# Reading a nanobody's interface with a corrinoid protein

Our starting design is a 126-residue nanobody lying across a largely helical surface of its target, the B12-binding N-terminal domain of dimethylamine corrinoid protein 2 from Methanosarcina acetivorans.

Here is the target: MASKEELLQELSDAIVSCKKDRVIAAVEKAKEVMEPAEIIEKGLAAGMNQVGTLFERGKLFLPHVMMAADSMTAGVNILEAEMPAGTETKK

And the starting binder: QVQLVESGGGLVQPGGSLRLSCAASGFRSLGMRILFMGWFRQAPGQGLEAVAARSIRHDRTYYADSVKGRFTISRDNSKNTLYLQMNSLRAEDTAVYYCAAVAIFRSRFPVWGKYWGQGTLVTVSS

Predicted structure:
């Protein structure tokens, strides 16, 4: 069983890779042991922050950033589908 | 509700210049903050090409090799408007140019989204 720290790192790495299926798989694993808020804030958002840093350093370009954002949206949608009615994270 | 509106396209002769504008609206009123903006283009019969991009808070800019030295991306923070100055235009610059943005929405959770404009046509021809 992967530790919480290993799962959080995989969530972040999956976002940086901008591979949507990898992000979905990481979220599916993480939701078994972590609350959605922790997955989003400590995993997915950490990955998006790293993507932003890589853009600022000239290591990534806008298409990569947009693909990473799509991947995060896919992961968040999985988590929102499992949250109680009345959660106000809708667009 | 959120909107990216491009303008400034048109017909221009080779060697000429155009300045494209992209006005962003509705983002702040919906609690969204734009983090990155840029320009893509699509020539007839071709896929999308990223042309230029910048971060909003750190003033970093990036250009495709095909446009370096000819195009300049800039932003007016007070008007929330992105610009693309296109100089020394060539026939191969003919394309529909799309403005794009990546924004963060913070409600219960931080969510990143991507947004596109409708496009503006640039034709470089004699």

Numbering runs sequentially along each chain, without an antibody scheme. The binder's CDR2 loop meets target Phe55 and Glu56, its framework covers target Leu62, Pro63 and Met66, and CDR3 reaches toward target Ile40 and Met72. Nothing here has been made or tested; structures and binding effects alike are computed. Each variant edits the current lead, initially this design.

## 1. R60S/S107D

Binder Arg60 hydrogen-bonds to the backbone of target Glu56, while Ser107 grazes target Glu88. In the presence of R60S/S107D, predicted binding appears diminished. No reliable pose emerges, though losing a positive charge and adding a negative one may suit these acidic neighbours poorly.

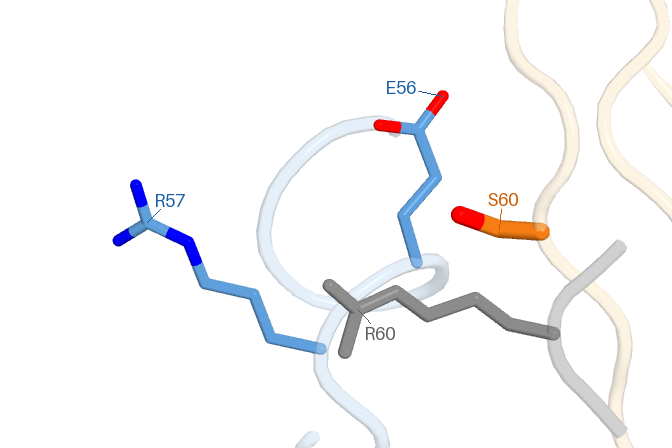
R60S beside target Glu56 and Arg57, with the old side chain gray, the new one orange and target residues blue. In every panel, a dashed line is a polar contact in that particular model; the text goes by what most predictions agree on, which may be fewer bonds.

## 2. W112Y/K114S

Binder Trp112 rests on target Met48 and Met72, and Lys114 forms a salt bridge with target Asp70. The model says W112Y/K114S leaves the interface about as strong. Tyrosine keeps both methionine contacts and hydrogen-bonds to target Asn49, while serine hydrogen-bonds to Asp70, perhaps offsetting the lost bridge.

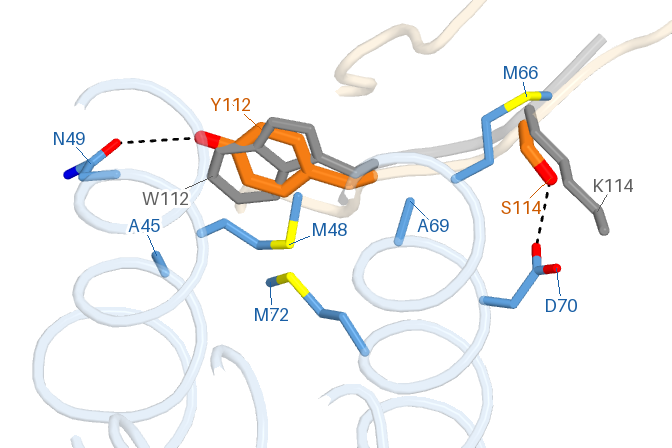
W112Y/K114S among target Met48, Asn49, Asp70 and Met72.

## 3. A100R/P110M

Binder Ala100 touches target Met66, and Pro110 lies against target Ile40 and Glu41. The binder is changed by A100R/P110M, and what follows is a large predicted impairment. There is no dependable pose to inspect, but either longer side chain could crowd its site.

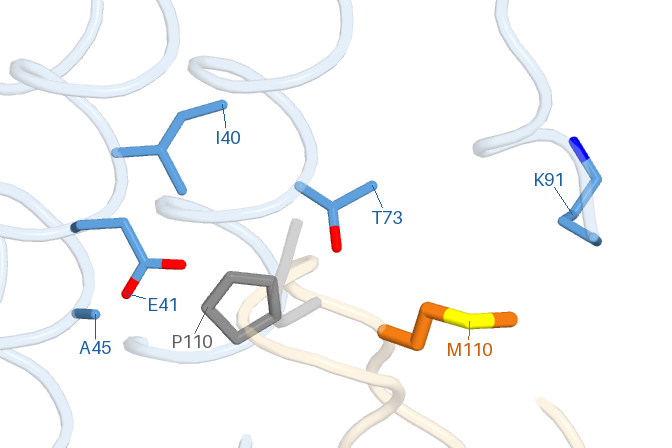
P110M overlaid on the earlier design's pose, near target Ile40, Glu41 and Ala45.

## 4. P110F

Now binder Pro110, on target Ile40 and Glu41, changes alone. With P110F in place, the binder is predicted to fall far short of the current lead. It cannot be placed with confidence. Proline's compact ring restrains the backbone, and bulky phenylalanine probably reproduces neither its fit nor the loop's shape.

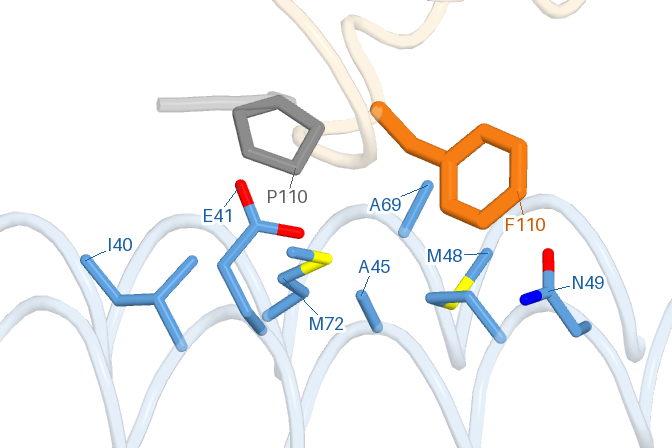
P110F overlaid on the earlier design's pose, near target Ile40, Glu41 and Met48.

## 5. A53G/R54I

Binder Ala53 sits against target Phe55 and Leu62, whereas Arg54 hardly reaches Phe55. Note what happens with A53G/R54I: predicted binding goes up sharply, and this becomes the current lead. Both new residues only brush the target, so the contacts don't explain the gain, and we cannot credit either edit alone.

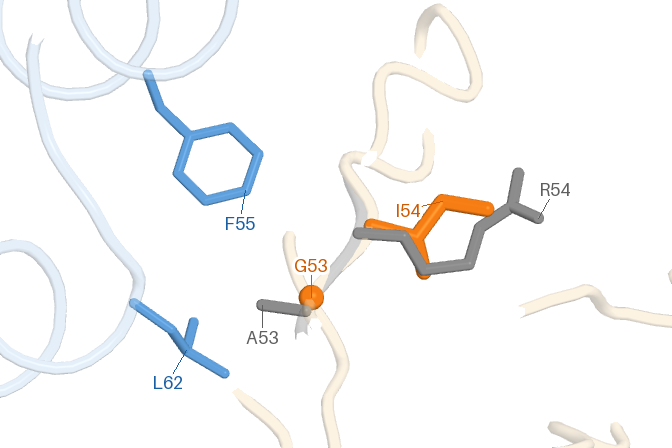
A53G/R54I beside target Phe55 and Leu62.

## 6. H58K/W112F

Binder His58 hydrogen-bonds to target Glu56, and Trp112 now nestles among target Ala45, Met48, Ala69 and Met72. In the presence of H58K/W112F, modelled binding appears greatly diminished. Lysine touches Glu56 without the hydrogen bond, phenylalanine misses Ala45, and binder Val102 leaves target Val65. The smaller ring may fill its site less well, though either edit could be responsible.

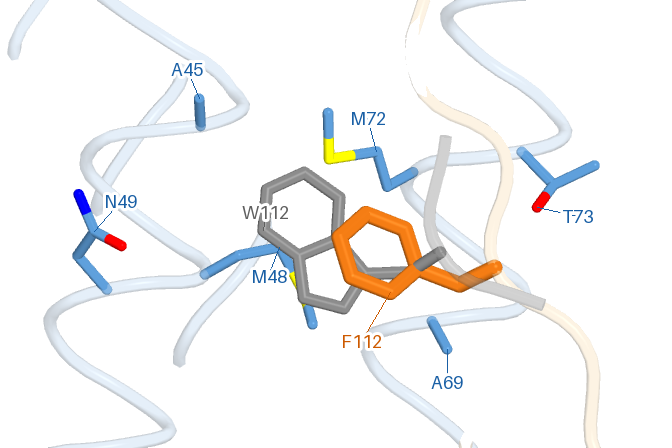
W112F among target Ala45, Met48, Ala69 and Met72.

## 7. G38F/Y62F

Binder Gly38 skims target Leu62, and binder Tyr62 leans on target Phe61. The model says G38F/Y62F severely weakens the interface. It offers no trustworthy pose; one possibility is that a ring has no room where glycine sits.

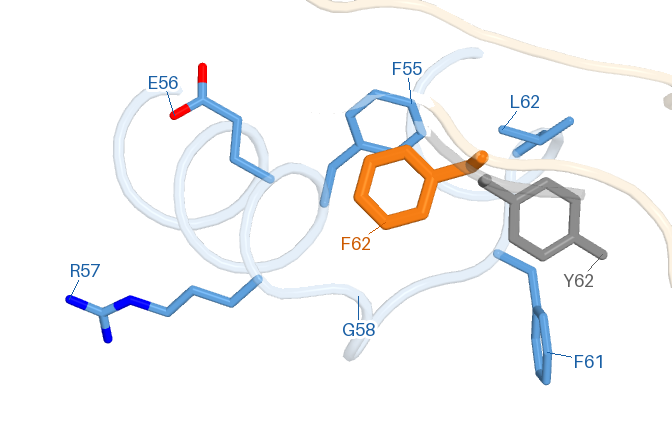
Y62F near target Phe55, Gly58 and Phe61.

## 8. R106G/S107G

Binder Arg106 makes a salt bridge with target Glu41, while Ser107 has no lasting contact. The binder is changed by R106G/S107G, and a large computed loss of binding follows. Neither glycine holds the target, and binder Trp112 loses target Ala69, although Val111 gains target Val76. The missing bridge and a floppier loop are both plausible costs.

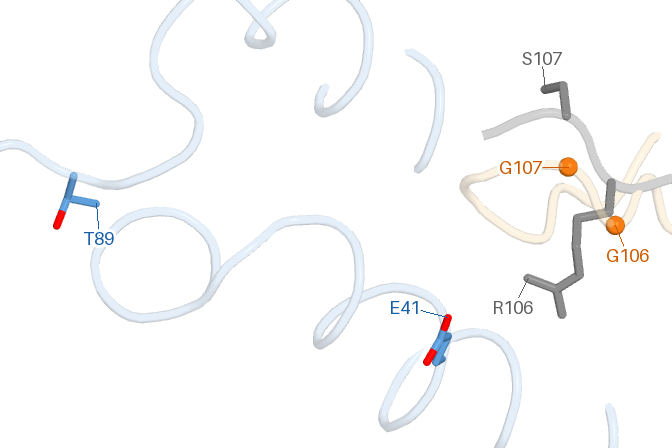
R106G/S107G with target Glu41 and Thr89.

## 9. Y62N

Binder Tyr62 still rests on target Phe61. With Y62N in place, the binder is predicted to outbind the current lead, and takes over from it. Asparagine keeps that contact, adds target Phe55, and hydrogen-bonds to the target backbone at Phe55 and Leu60. A small polar side chain seems to fit more comfortably against this turn.

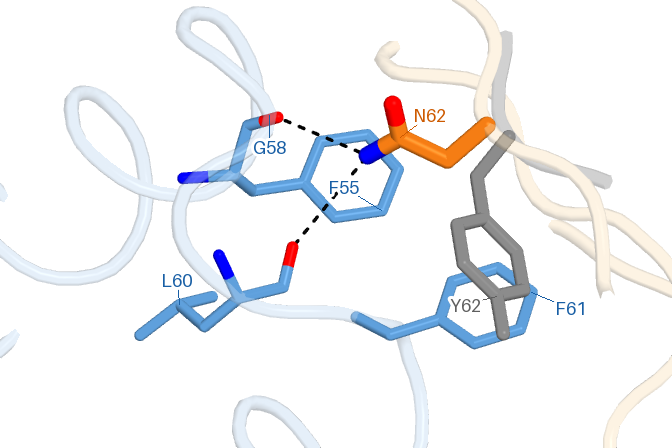
Y62N beside target Phe55, Leu60 and Phe61.

## 10. N62R/P110M

Binder Asn62 holds those backbone bonds, and Pro110 still meets target Ile40 and Glu41. A note on N62R/P110M: predicted binding goes down. Arginine preserves both bonds, but methionine makes only glancing contacts, which makes the loss of proline the likelier cause.

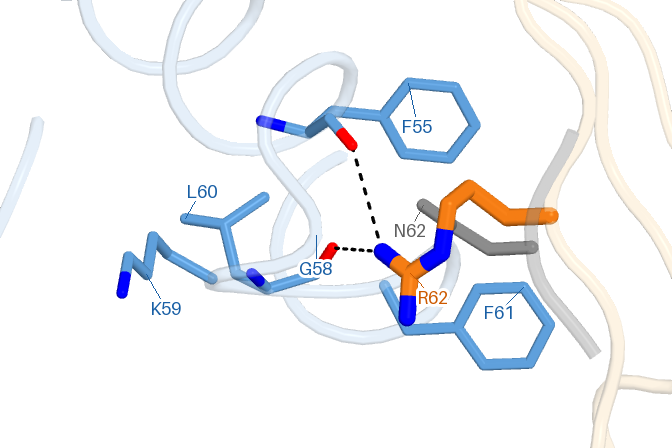
N62R beside target Phe55, Gly58, Leu60 and Phe61.

## 11. H58I

Binder His58 both touches and hydrogen-bonds to target Glu56. In the presence of H58I, computed binding appears essentially unaffected, so the current lead stays. Isoleucine keeps only the packing, but binder Arg57 gains a salt bridge to Glu56 and binder Arg60 bonds to its backbone, possibly compensating.

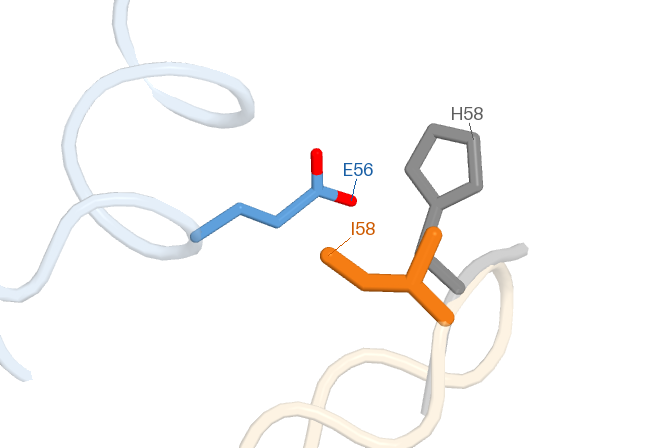
H58I next to target Glu56.

## 12. I54P/F109N

Binder Ile54 just brushes target Phe55, while Phe109 lies among target Ala37, Ile40, Glu80 and Met83. The model says I54P/F109N greatly weakens the interface. Without a reliable pose we can only infer why: proline may distort CDR2, and asparagine may cover a mostly hydrophobic patch poorly.

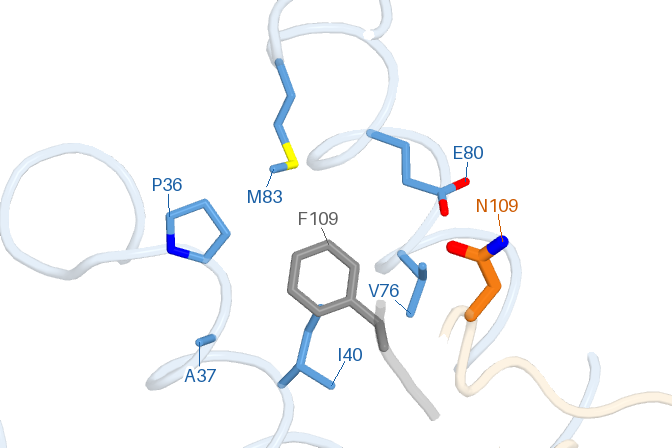
F109N overlaid on the earlier design's pose, near target Ala37, Ile40 and Met83.

## 13. F36Y/G53A

Binder Phe36 contacts target Gly52, Phe55 and Val65; Gly53 scarcely reaches target Phe55, Phe61 and Leu62. The binder is changed by F36Y/G53A. What follows is a predicted enhancement, and this becomes the current lead. Tyrosine trades Gly52 for Leu62, and the restored alanine settles against Phe55 and Leu62. Binder Asn62 loses its backbone bonds, so the pair's closer packing presumably outweighs them.

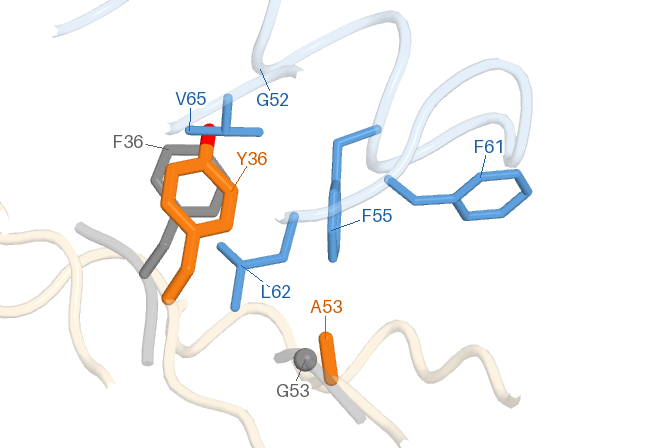
F36Y/G53A against target Phe55, Leu62 and Val65.

## 14. Y36I/S55D

Binder Tyr36 covers target Phe55, Leu62 and Val65, and binder Ser55 hydrogen-bonds to target Glu56. With Y36I/S55D in place, the binder is expected to underperform the current lead by a wide margin. Isoleucine loses Leu62, and aspartate brings a negative charge close to Glu56. Thinner packing and repulsion may both contribute.

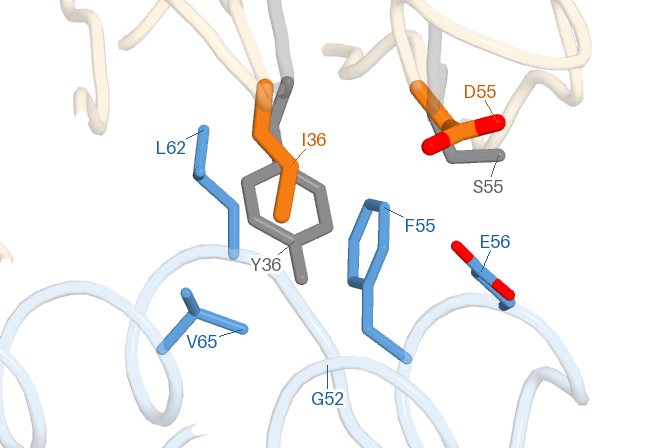
Y36I/S55D near target Phe55, Glu56, Leu62 and Val65.

## 15. N62Y/F109Y

Binder Asn62 touches target Phe61, and Phe109 sits on target Ala37, Ile40 and Met83. Note the result of N62Y/F109Y: predicted binding goes down steeply. The pose shifts, binder Tyr109 exchanges Met83 for target Ala81, and binder Arg106 loses its salt bridge. Binder Tyr62 gains backbone hydrogen bonds, but it reverses an earlier favorable edit, and the hydroxyl at 109 may suit its greasy surroundings poorly.

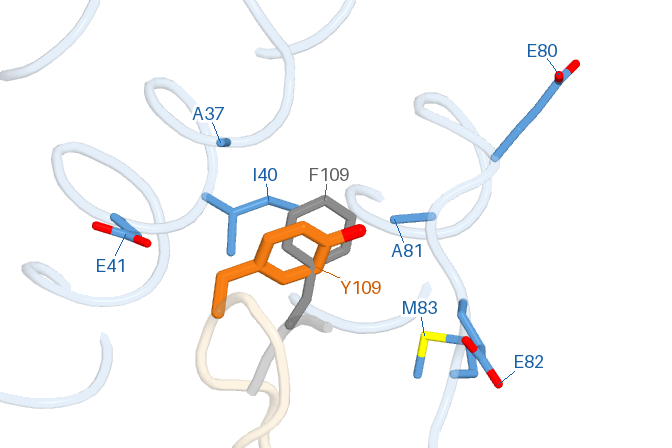
F109Y among target Ala37, Ile40, Ala81 and Met83.

## 16. S55G

Binder Ser55 lies against target Phe55 and hydrogen-bonds to target Glu56. In the presence of S55G, predicted binding appears little changed, and the current lead stays. Glycine hardly touches either residue, suggesting that serine's contacts add little overall.

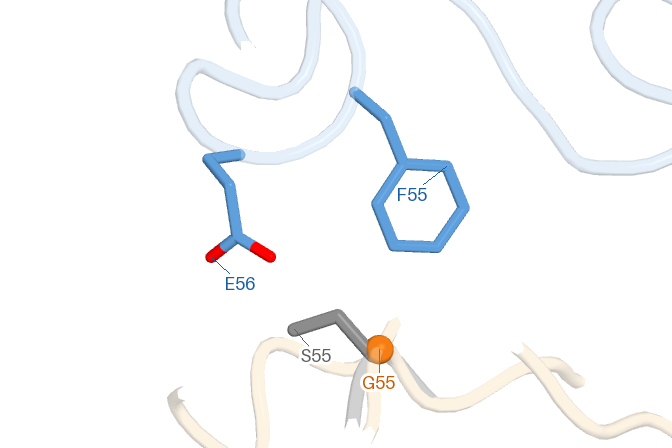
S55G beside target Phe55 and Glu56.

## What this target wants from a binder

The best design overall is variant 13, which carries F36Y/R54I/Y62N and is predicted to bind far better than the start, with a confidently modelled interface.

Here is its sequence: QVQLVESGGGLVQPGGSLRLSCAASGFRSLGMRILYMGWFRQAPGQGLEAVAAISIRHDRTNYADSVKGRFTISRDNSKNTLYLQMNSLRAEDTAVYYCAAVAIFRSRFPVWGKYWGQGTLVTVSS

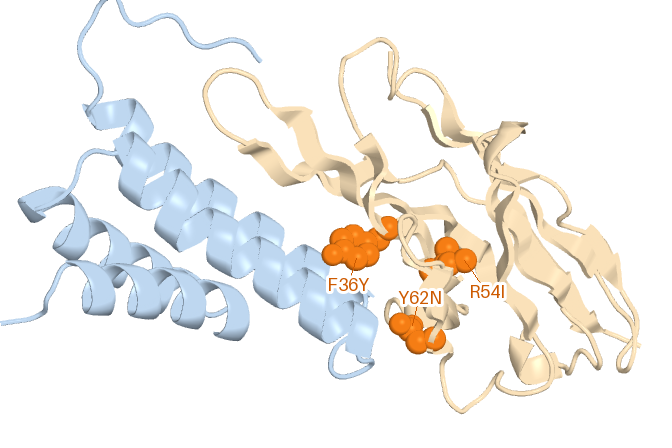
The whole final complex, with the target pale blue, the binder pale orange and side chains that differ from the start as orange spheres.

The predictions favor broad hydrophobic cover. Binder Tyr36, Phe40, Ala53, Val102 and Trp116 share the patch formed by target Phe55, Leu62, Val65 and Met66. Nearby, small polar Asn62 is the binder's only predicted gain isolated by a single edit; Tyr36 and Ile54 each arrive with a partner.

In the binder's CDR3, they favor proline at 110 and, on the evidence of paired edits, phenylalanine at 109, a large aromatic at 112 and arginine at 106 facing target Glu41. The hydrogen bonds from binder Ser55 and His58 each look dispensable.

Above all, the predictions argue against bulk at binder position 110. Less certainly, they disfavor large residues at 38 or 100, proline at 54, glycines at 106 and 107, and negative charge beside target Glu56.